Q: The target is a thioredoxin-like fold domain-containing protein from Bacillaceae: MEVKLFVSSNINGKIVEKRLKEVINDIGLHAHVEIHHQDPPTLNGFYYTPTLVVNDKVVSSGKVLSKQEMTNFFL

The starting binder is a nanobody, numbered sequentially along its chain: QLQLVESGGGLVQAGGSLRLSCTASGSTFLMGWFRQGPGKEREFVAVINVDVGNTYYVDSVKGRFTISRDNAKNTLYLQMNSLKSEDTAVYYCAAKTTSNPDKRYWGKGTRVTVSS

Predicted starting complex, target first:
Amino acid sequence: MEVKLFVSSNINGKIVEKRLKEVINDIGLHAHVEIHHQDPPTLNGFYYTPTLVVNDKVVSSGKVLSKQEMTNFFL
Amino acid sequence: QLQLVESGGGLVQAGGSLRLSCTASGSTFLMGWFRQGPGKEREFVAVINVDVGNTYYVDSVKGRFTISRDNAKNTLYLQMNSLKSEDTAVYYCAAKTTSNPDKRYWGKGTRVTVSS
């Protein structure tokens, strides 16, 4: 499972990054995780940080995801 | 294709207990439960990592629900204790396989009704 997170260097970005790391650890998920402190690449133009990408699919953009919401995308 | 078959749903009084089962037709690496209450969106309940046994729960069920798995029977369980009316929902088994990690497999669901 490949997981990419695109975040800004702000409090919302820090919250989402912390939550992602916690979920990965809590589940014991063997995922290849990349944290990018930049806007997502121009795939279709209008993605905003935070953006979560799972297996090359954008599953969330512009939302400060809860841990429960992240788990919904992993399971 | 992986098949998931749930059982164990029913009518139970508040404060009571119920155990759900889900049998998988093949190998999985994540298994879990979702539920959909009347007029609500489907929500995550609990997950187990099949390989390492780690578990994770939504906050509203922590301490009341226990997810577990019998590897020999390829069966997932959800023990539900101290049931509340808010737990009334159709409960769905969900799983992922290593051979198709992009696909989530679903059971048909089992109905749980908690009466006051």
């Amino acid at each position: 499972m490949e997981v990419k997170l695109f975040v800004s260097s702000n409090i919302n970005g820090k919250i989402v990054e912390k939550r992602l790391k916690e979920v990965i650890n809590d589940i014991g998920l063997h995922a290849h995780v990349e944290i990018h402190h930049q806007d997502p690449p121009t795939l279709n133009g209008f993605y905003y940080t935070p953006t979560l990408v799972v297996n090359d699919k954008v599953v969330s953009s512009g939302k400060v995801l809860s841990k429960q919401e992240m788990t919904n995308f992993f399971l | 294709q992986l098949q998931l078959v749930e059982s164990g749903g029913g009518l139970v009084q508040a404060g009571g207990s119920l155990r759900l089962s889900c049998t998988a037709s093949g190998s999985t690496f994540l298994m879990g439960w979702f539920r959909q209450g009347p007029g609500k969106e489907r929500e995550f309940v609990a997950v187990i990592n099949v390989d390492v046994g780690n578990t994770y729960y939504v906050d509203s069920v922590k301490g009341r629900f226990t997810i577990s798995r019998d590897n020999a029977k390829n069966t997932l369980y959800l023990q539900m204790n101290s049931l509340k009316s808010e737990d009334t929902a159709v409960y769905y088994c969900a799983a992922k396989t290593t051979s198709n990690p992009d696909k989530r497999y679903w059971g048909k669901g089992t109905r749980v009704t908690v009466s006051s």

How does it sit on the target?

A: All structures and binding changes here are computed predictions, not laboratory measurements. Binder Leu30, Phe34, Phe44 and Val47 gather around the target's last residue, Leu75, joined by Lys96 and Arg104. Binder Asn49 and Asn54 hydrogen-bond to the target backbone from Asp26 to Gly28, while Tyr56 and Val58 rest against the target's last helix.

Q: True or false: Gly32Arg with Thr55Ala strengthens binding.

A: False; predicted binding gets weaker. Binder Gly32 only grazes target Leu75, as Thr55 does target Asp26, and the candidate has no reliable placement. Arginine may crowd the site, but either edit could be responsible.

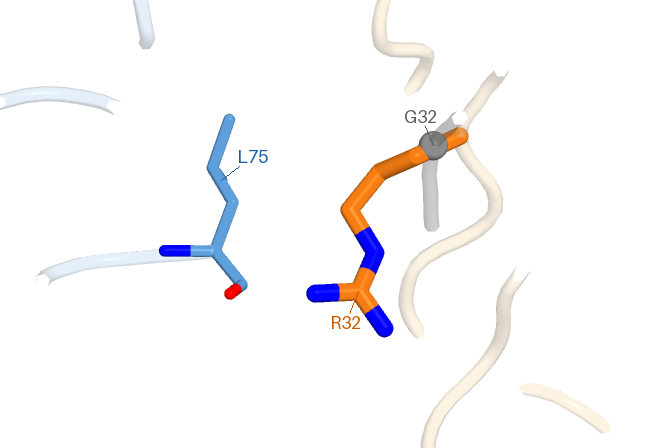
Gly32Arg near target Leu75, with the old residue gray, the new one orange and the target blue. Each close-up shows one of several predicted models, with close polar atoms joined by dashes; only those that persist from model to model count as bonds in the text.

Q: Does binding rise after Phe29Ile and Leu30Gly?

A: No, it is predicted to fall sharply. Binder Phe29 only brushes the target, but Leu30 lies against target Leu29 and Leu75. Glycine removes that hydrophobic side chain, which may be why no dependable pose emerges, though the edits are not separated.

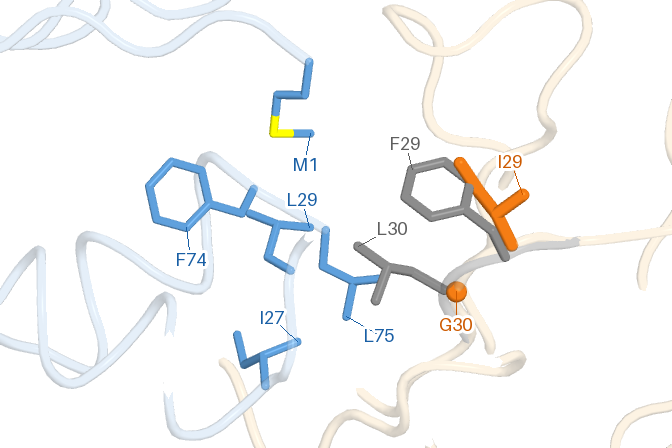
Leu30Gly and Phe29Ile laid onto the earlier pose, near target Leu29 and Leu75.

Q: Does Arg104Lys enhance binding?

A: No, modelled binding is about the same. Lysine, also long and positive, keeps the hydrogen bonds to the backbone of target Asn72 and Leu75, although binder Phe44 loses touch with target Leu75. Arg104 stays.

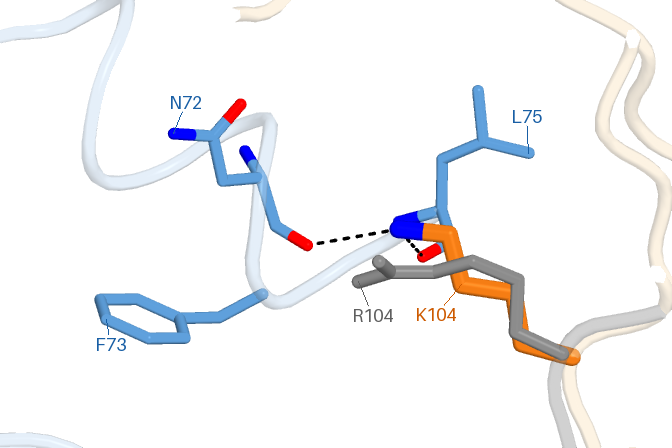
Arg104Lys beside target Asn72, Phe73 and Leu75.

Q: What is the expected effect of Gly32Arg with Tyr56Asn?

A: Essentially no change in binding is expected, but the pose differs. Binder Arg32 forms a salt bridge with target Asp26, and position 56 trades contact with target Lys67 and Thr71 for hydrogen bonds to the backbone of target Ile27 and Gly28. New polar contacts need not add up to a gain, and the starting design remains the current lead.

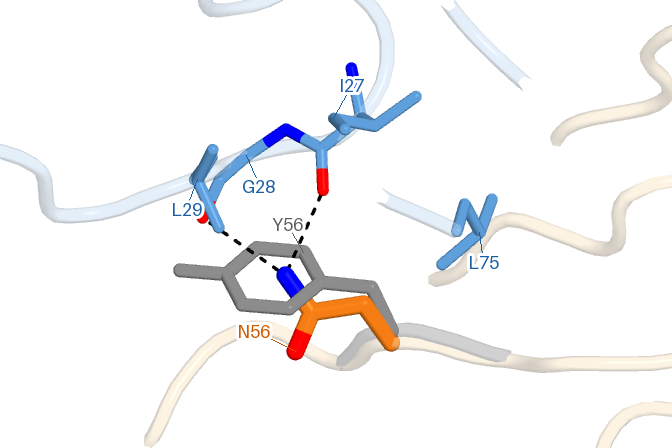
Tyr56Asn near target Ile27 and Gly28, with the old binder laid onto the new pose.

Q: Is the Lys96Arg candidate a stronger binder than the current lead?

A: Yes, it is predicted to be stronger, and it becomes the current lead. Lysine rests against target Phe74 and Leu75. Arginine keeps both, reaches target Met1 and hydrogen-bonds to the backbone of target Phe73 and Phe74. Its broad guanidinium group plausibly suits the carbonyls exposed where a helix ends.

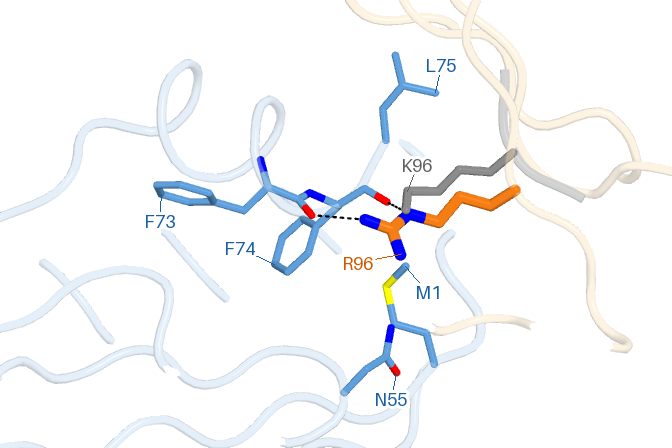
Lys96Arg among target Met1, Phe73, Phe74 and Leu75.

Q: What would you expect Met31Tyr and Asp102Tyr to do to binding?

A: Probably nothing, by the prediction, so neither is kept. Binder position 31 still only skims target Leu75, and position 102 still leans on target Asn55. Contacts gained elsewhere, including binder Phe29 against target Leu29, bring no clear benefit.

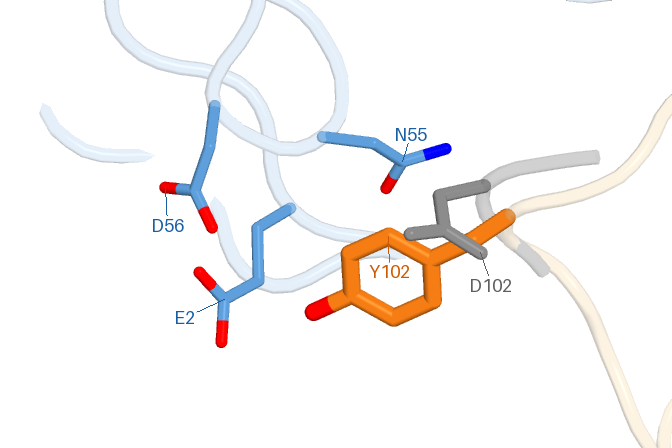
Asp102Tyr beside target Glu2, Asn55 and Asp56.

Q: True or false: Leu30Tyr with Arg104Thr strengthens binding.

A: False; predicted binding gets much weaker, with no trustworthy pose. Tyrosine may be too bulky for the space by target Leu29 and Leu75, and threonine is probably too short to reach the backbone of target Asn72 and Leu75 as arginine does.

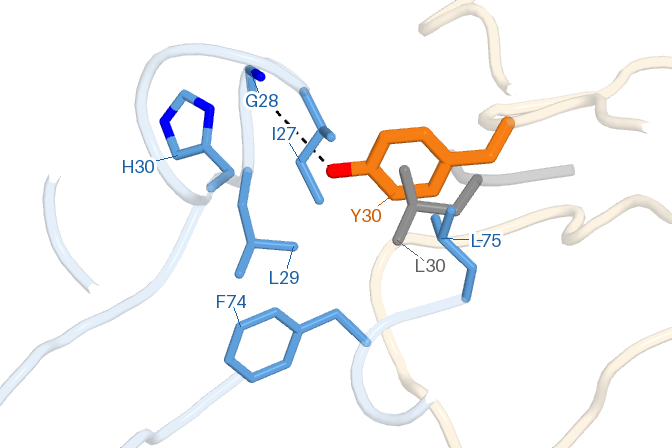
Leu30Tyr near target Ile27, Leu29 and Leu75.

Q: Does binding rise after Leu30Phe alone?

A: No, computed binding falls steeply, and the binder has no settled placement. Phenylalanine is hydrophobic too, so the fit against target Leu29 and Leu75 seems to depend on leucine's size and shape. That reading also fits the glycine and tyrosine candidates.

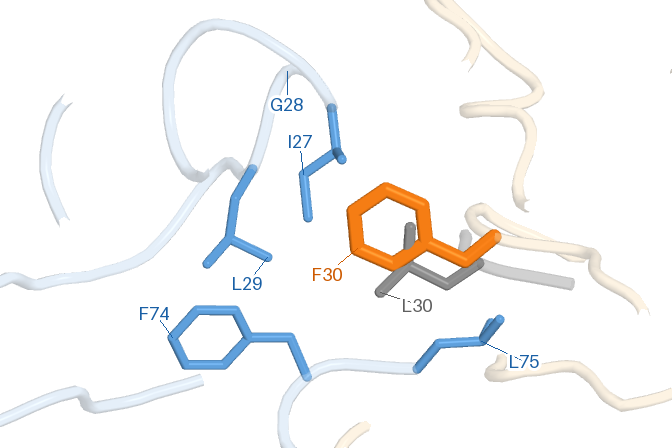
Leu30Phe near target Leu29, Phe74 and Leu75.

Q: Does Val47Ala with Asp102Glu enhance binding?

A: No, it reduces predicted binding. In the current lead, binder Val47 touches target Leu75 and binder Asp102 touches target Asn55; the candidate's contacts are uncertain. Alanine may leave a hydrophobic gap, though glutamate could also contribute.

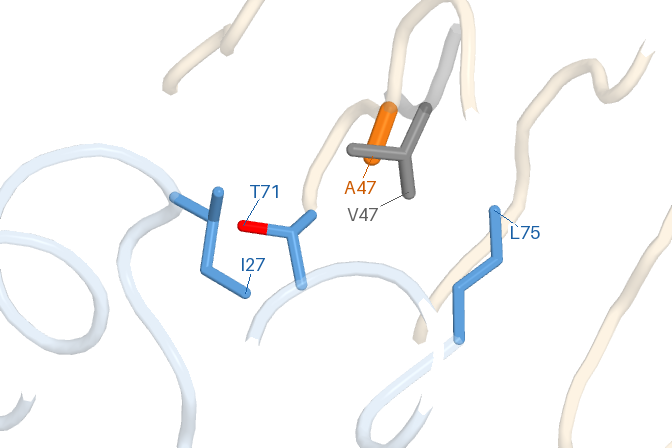
Val47Ala near target Ile27, Thr71 and Leu75.

Q: What is the expected effect of Tyr56Phe?

A: It is expected to have little effect, and it is not kept. The ring still meets target Ile27, Gln68 and Thr71 and adds target Lys67, which suggests that the hydroxyl is dispensable.

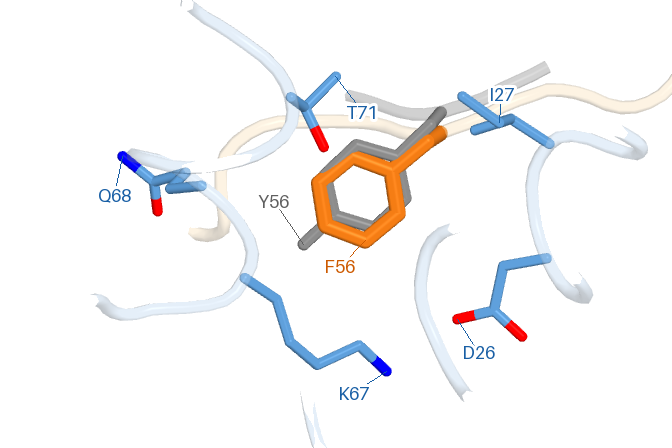
Tyr56Phe beside target Ile27, Lys67, Gln68 and Thr71.

Q: Is the candidate with Thr98Tyr and Asp102Arg stronger than the current lead?

A: Yes, it is modelled as stronger, and both edits carry forward. Binder Arg102 keeps the contact with target Asn55 and adds a salt bridge to target Asp56, while binder Arg96 loses its packing against target Phe74. Neither residue at binder position 98 makes a lasting contact. Charge pairing is therefore the likelier explanation, although no candidate isolates it.

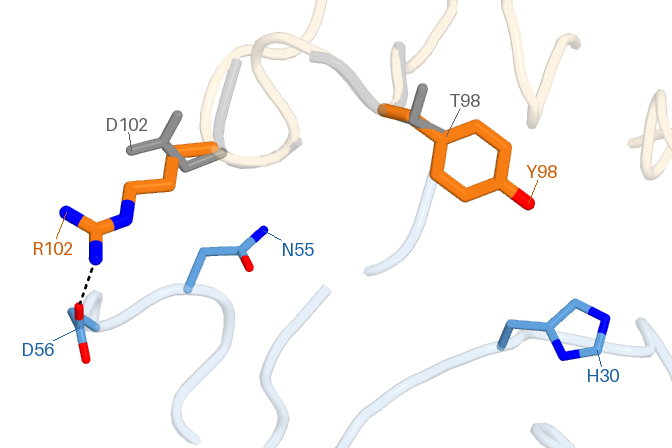
Asp102Arg and Thr98Tyr with target His30, Asn55 and Asp56.

Q: What would you expect from Val47Ile with Arg96Phe?

A: Much weaker predicted binding, without a convincing pose. Phenylalanine's side chain cannot donate arginine's hydrogen bonds to the backbone of target Phe73 and Phe74. Isoleucine may also crowd target Leu75 where valine fits.

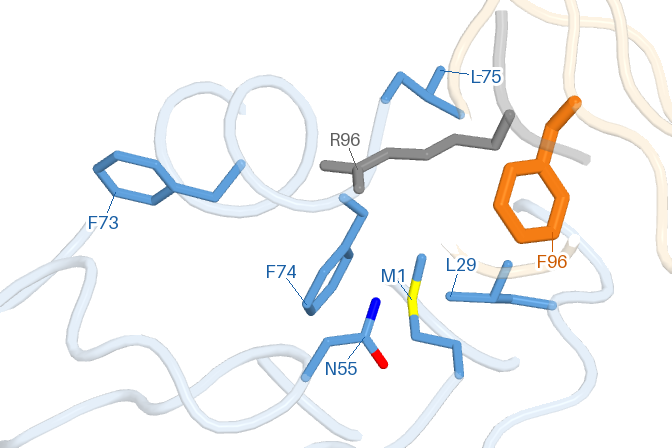
Arg96Phe among target Met1, Phe73, Phe74 and Leu75.

Q: True or false: Tyr56Leu with Arg96Leu strengthens binding.

A: False; computed binding gets far weaker, and the placement is unreliable. The binder gives up its ring against target Ile27, Gln68 and Thr71, along with the arginine that bonds to the backbone of target Phe73 and Phe74. This candidate alone cannot separate those losses.

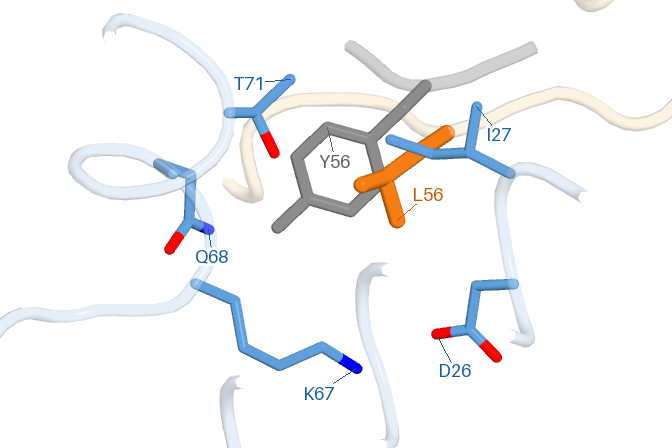
Tyr56Leu near target Ile27, Gln68 and Thr71.

Q: Does binding rise after Val47Thr and Asn54Gln?

A: No, it is predicted to fall. The more polar Thr47 only grazes target Leu75, and the longer Gln54 loses asparagine's hydrogen bond to the backbone of target Asp26 and its close fit against target Ile27. Binder Phe29 and Tyr98 gain contacts with target His30, apparently too little to compensate.

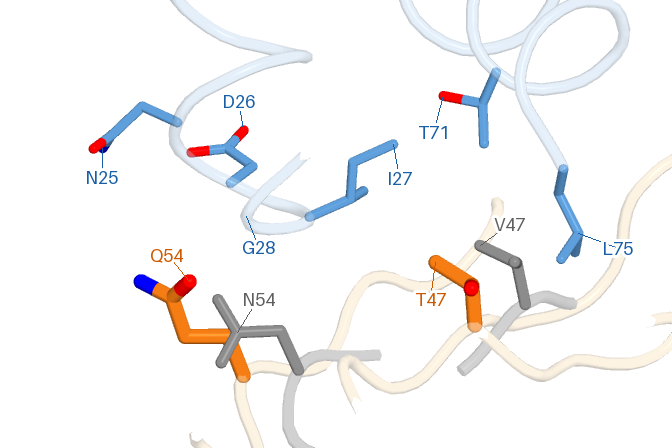
Asn54Gln and Val47Thr with target Asp26, Ile27 and Leu75.

Q: Does Phe29Tyr with Tyr56Leu enhance binding?

A: Yes, it enhances predicted binding and becomes the current lead. Where binder Phe29 touches target Leu29, Tyr29 lies against target His30 and hydrogen-bonds to its backbone. Binder Leu56 keeps target Ile27 and Thr71 but loses Gln68, and binder Leu30 shifts from target Leu29 and Leu75 to Ile27. The new hydroxyl may help, though neither edit is isolated. Since Leu56 is tolerated here, Arg96Leu looks the likelier cause of the earlier drop.

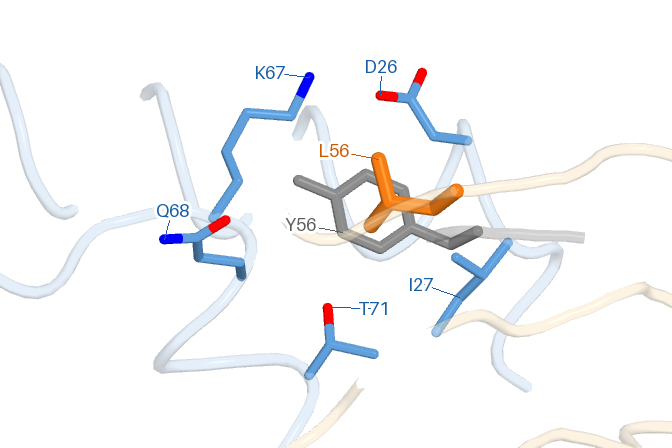
Tyr56Leu beside target Ile27, Lys67, Gln68 and Thr71.

Q: What is the expected effect of Tyr29Phe with Asn54Ser?

A: It is expected to diminish binding greatly. Binder Phe29 loses the hold on target His30, and Ser54 touches target Ile27 but misses the backbone of target Asp26. Binder Leu30 and Val47 also lose target Ile27. The lost hydrogen bonds may help position that hydrophobic patch, but their shares are unknown.

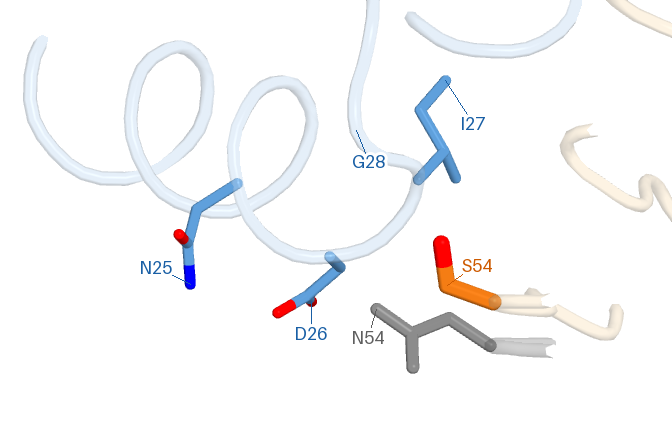
Asn54Ser near target Asn25, Asp26, Ile27 and Gly28.

Q: Which design comes out best overall?

A: The one carrying Phe29Tyr, Tyr56Leu, Lys96Arg, Thr98Tyr and Asp102Arg. It is predicted to bind far better than the start, with moderate confidence in its interface: QLQLVESGGGLVQAGGSLRLSCTASGSTYLMGWFRQGPGKEREFVAVINVDVGNTLYVDSVKGRFTISRDNAKNTLYLQMNSLKSEDTAVYYCAARTYSNPRKRYWGKGTRVTVSS

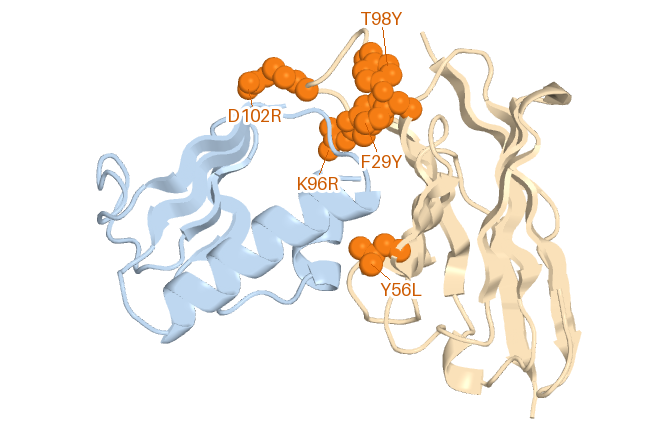
The whole final complex, with the target pale blue, the binder pale orange and the side chains that differ from the start as orange spheres.

Q: What does this target want from a binder?

A: The predictions favor a closely fitted hydrophobic patch over target Ile27 and Leu75, supplied by binder Leu30, Phe34, Phe44 and Val47. Binder position 56 is more forgiving, accepting tyrosine, phenylalanine or, alongside Tyr29, leucine.

Around that patch, they favor hydrogen bonds to the target's backbone. That means arginine at binder position 96 and arginine or lysine at 104 for the end of the last helix, binder Asn49 and Asn54 for target Ile27 and Asp26, and binder Tyr29 for target His30. Binder Arg102 appears to suit the negative charge of target Asp56.

The clearest thing to avoid is an aromatic ring at binder position 30. On the less direct evidence of paired edits, the predictions also disfavor glycine there, hydrophobic replacements for Arg96, a short side chain at 104, and changes to the size or polarity of Val47 and Asn54.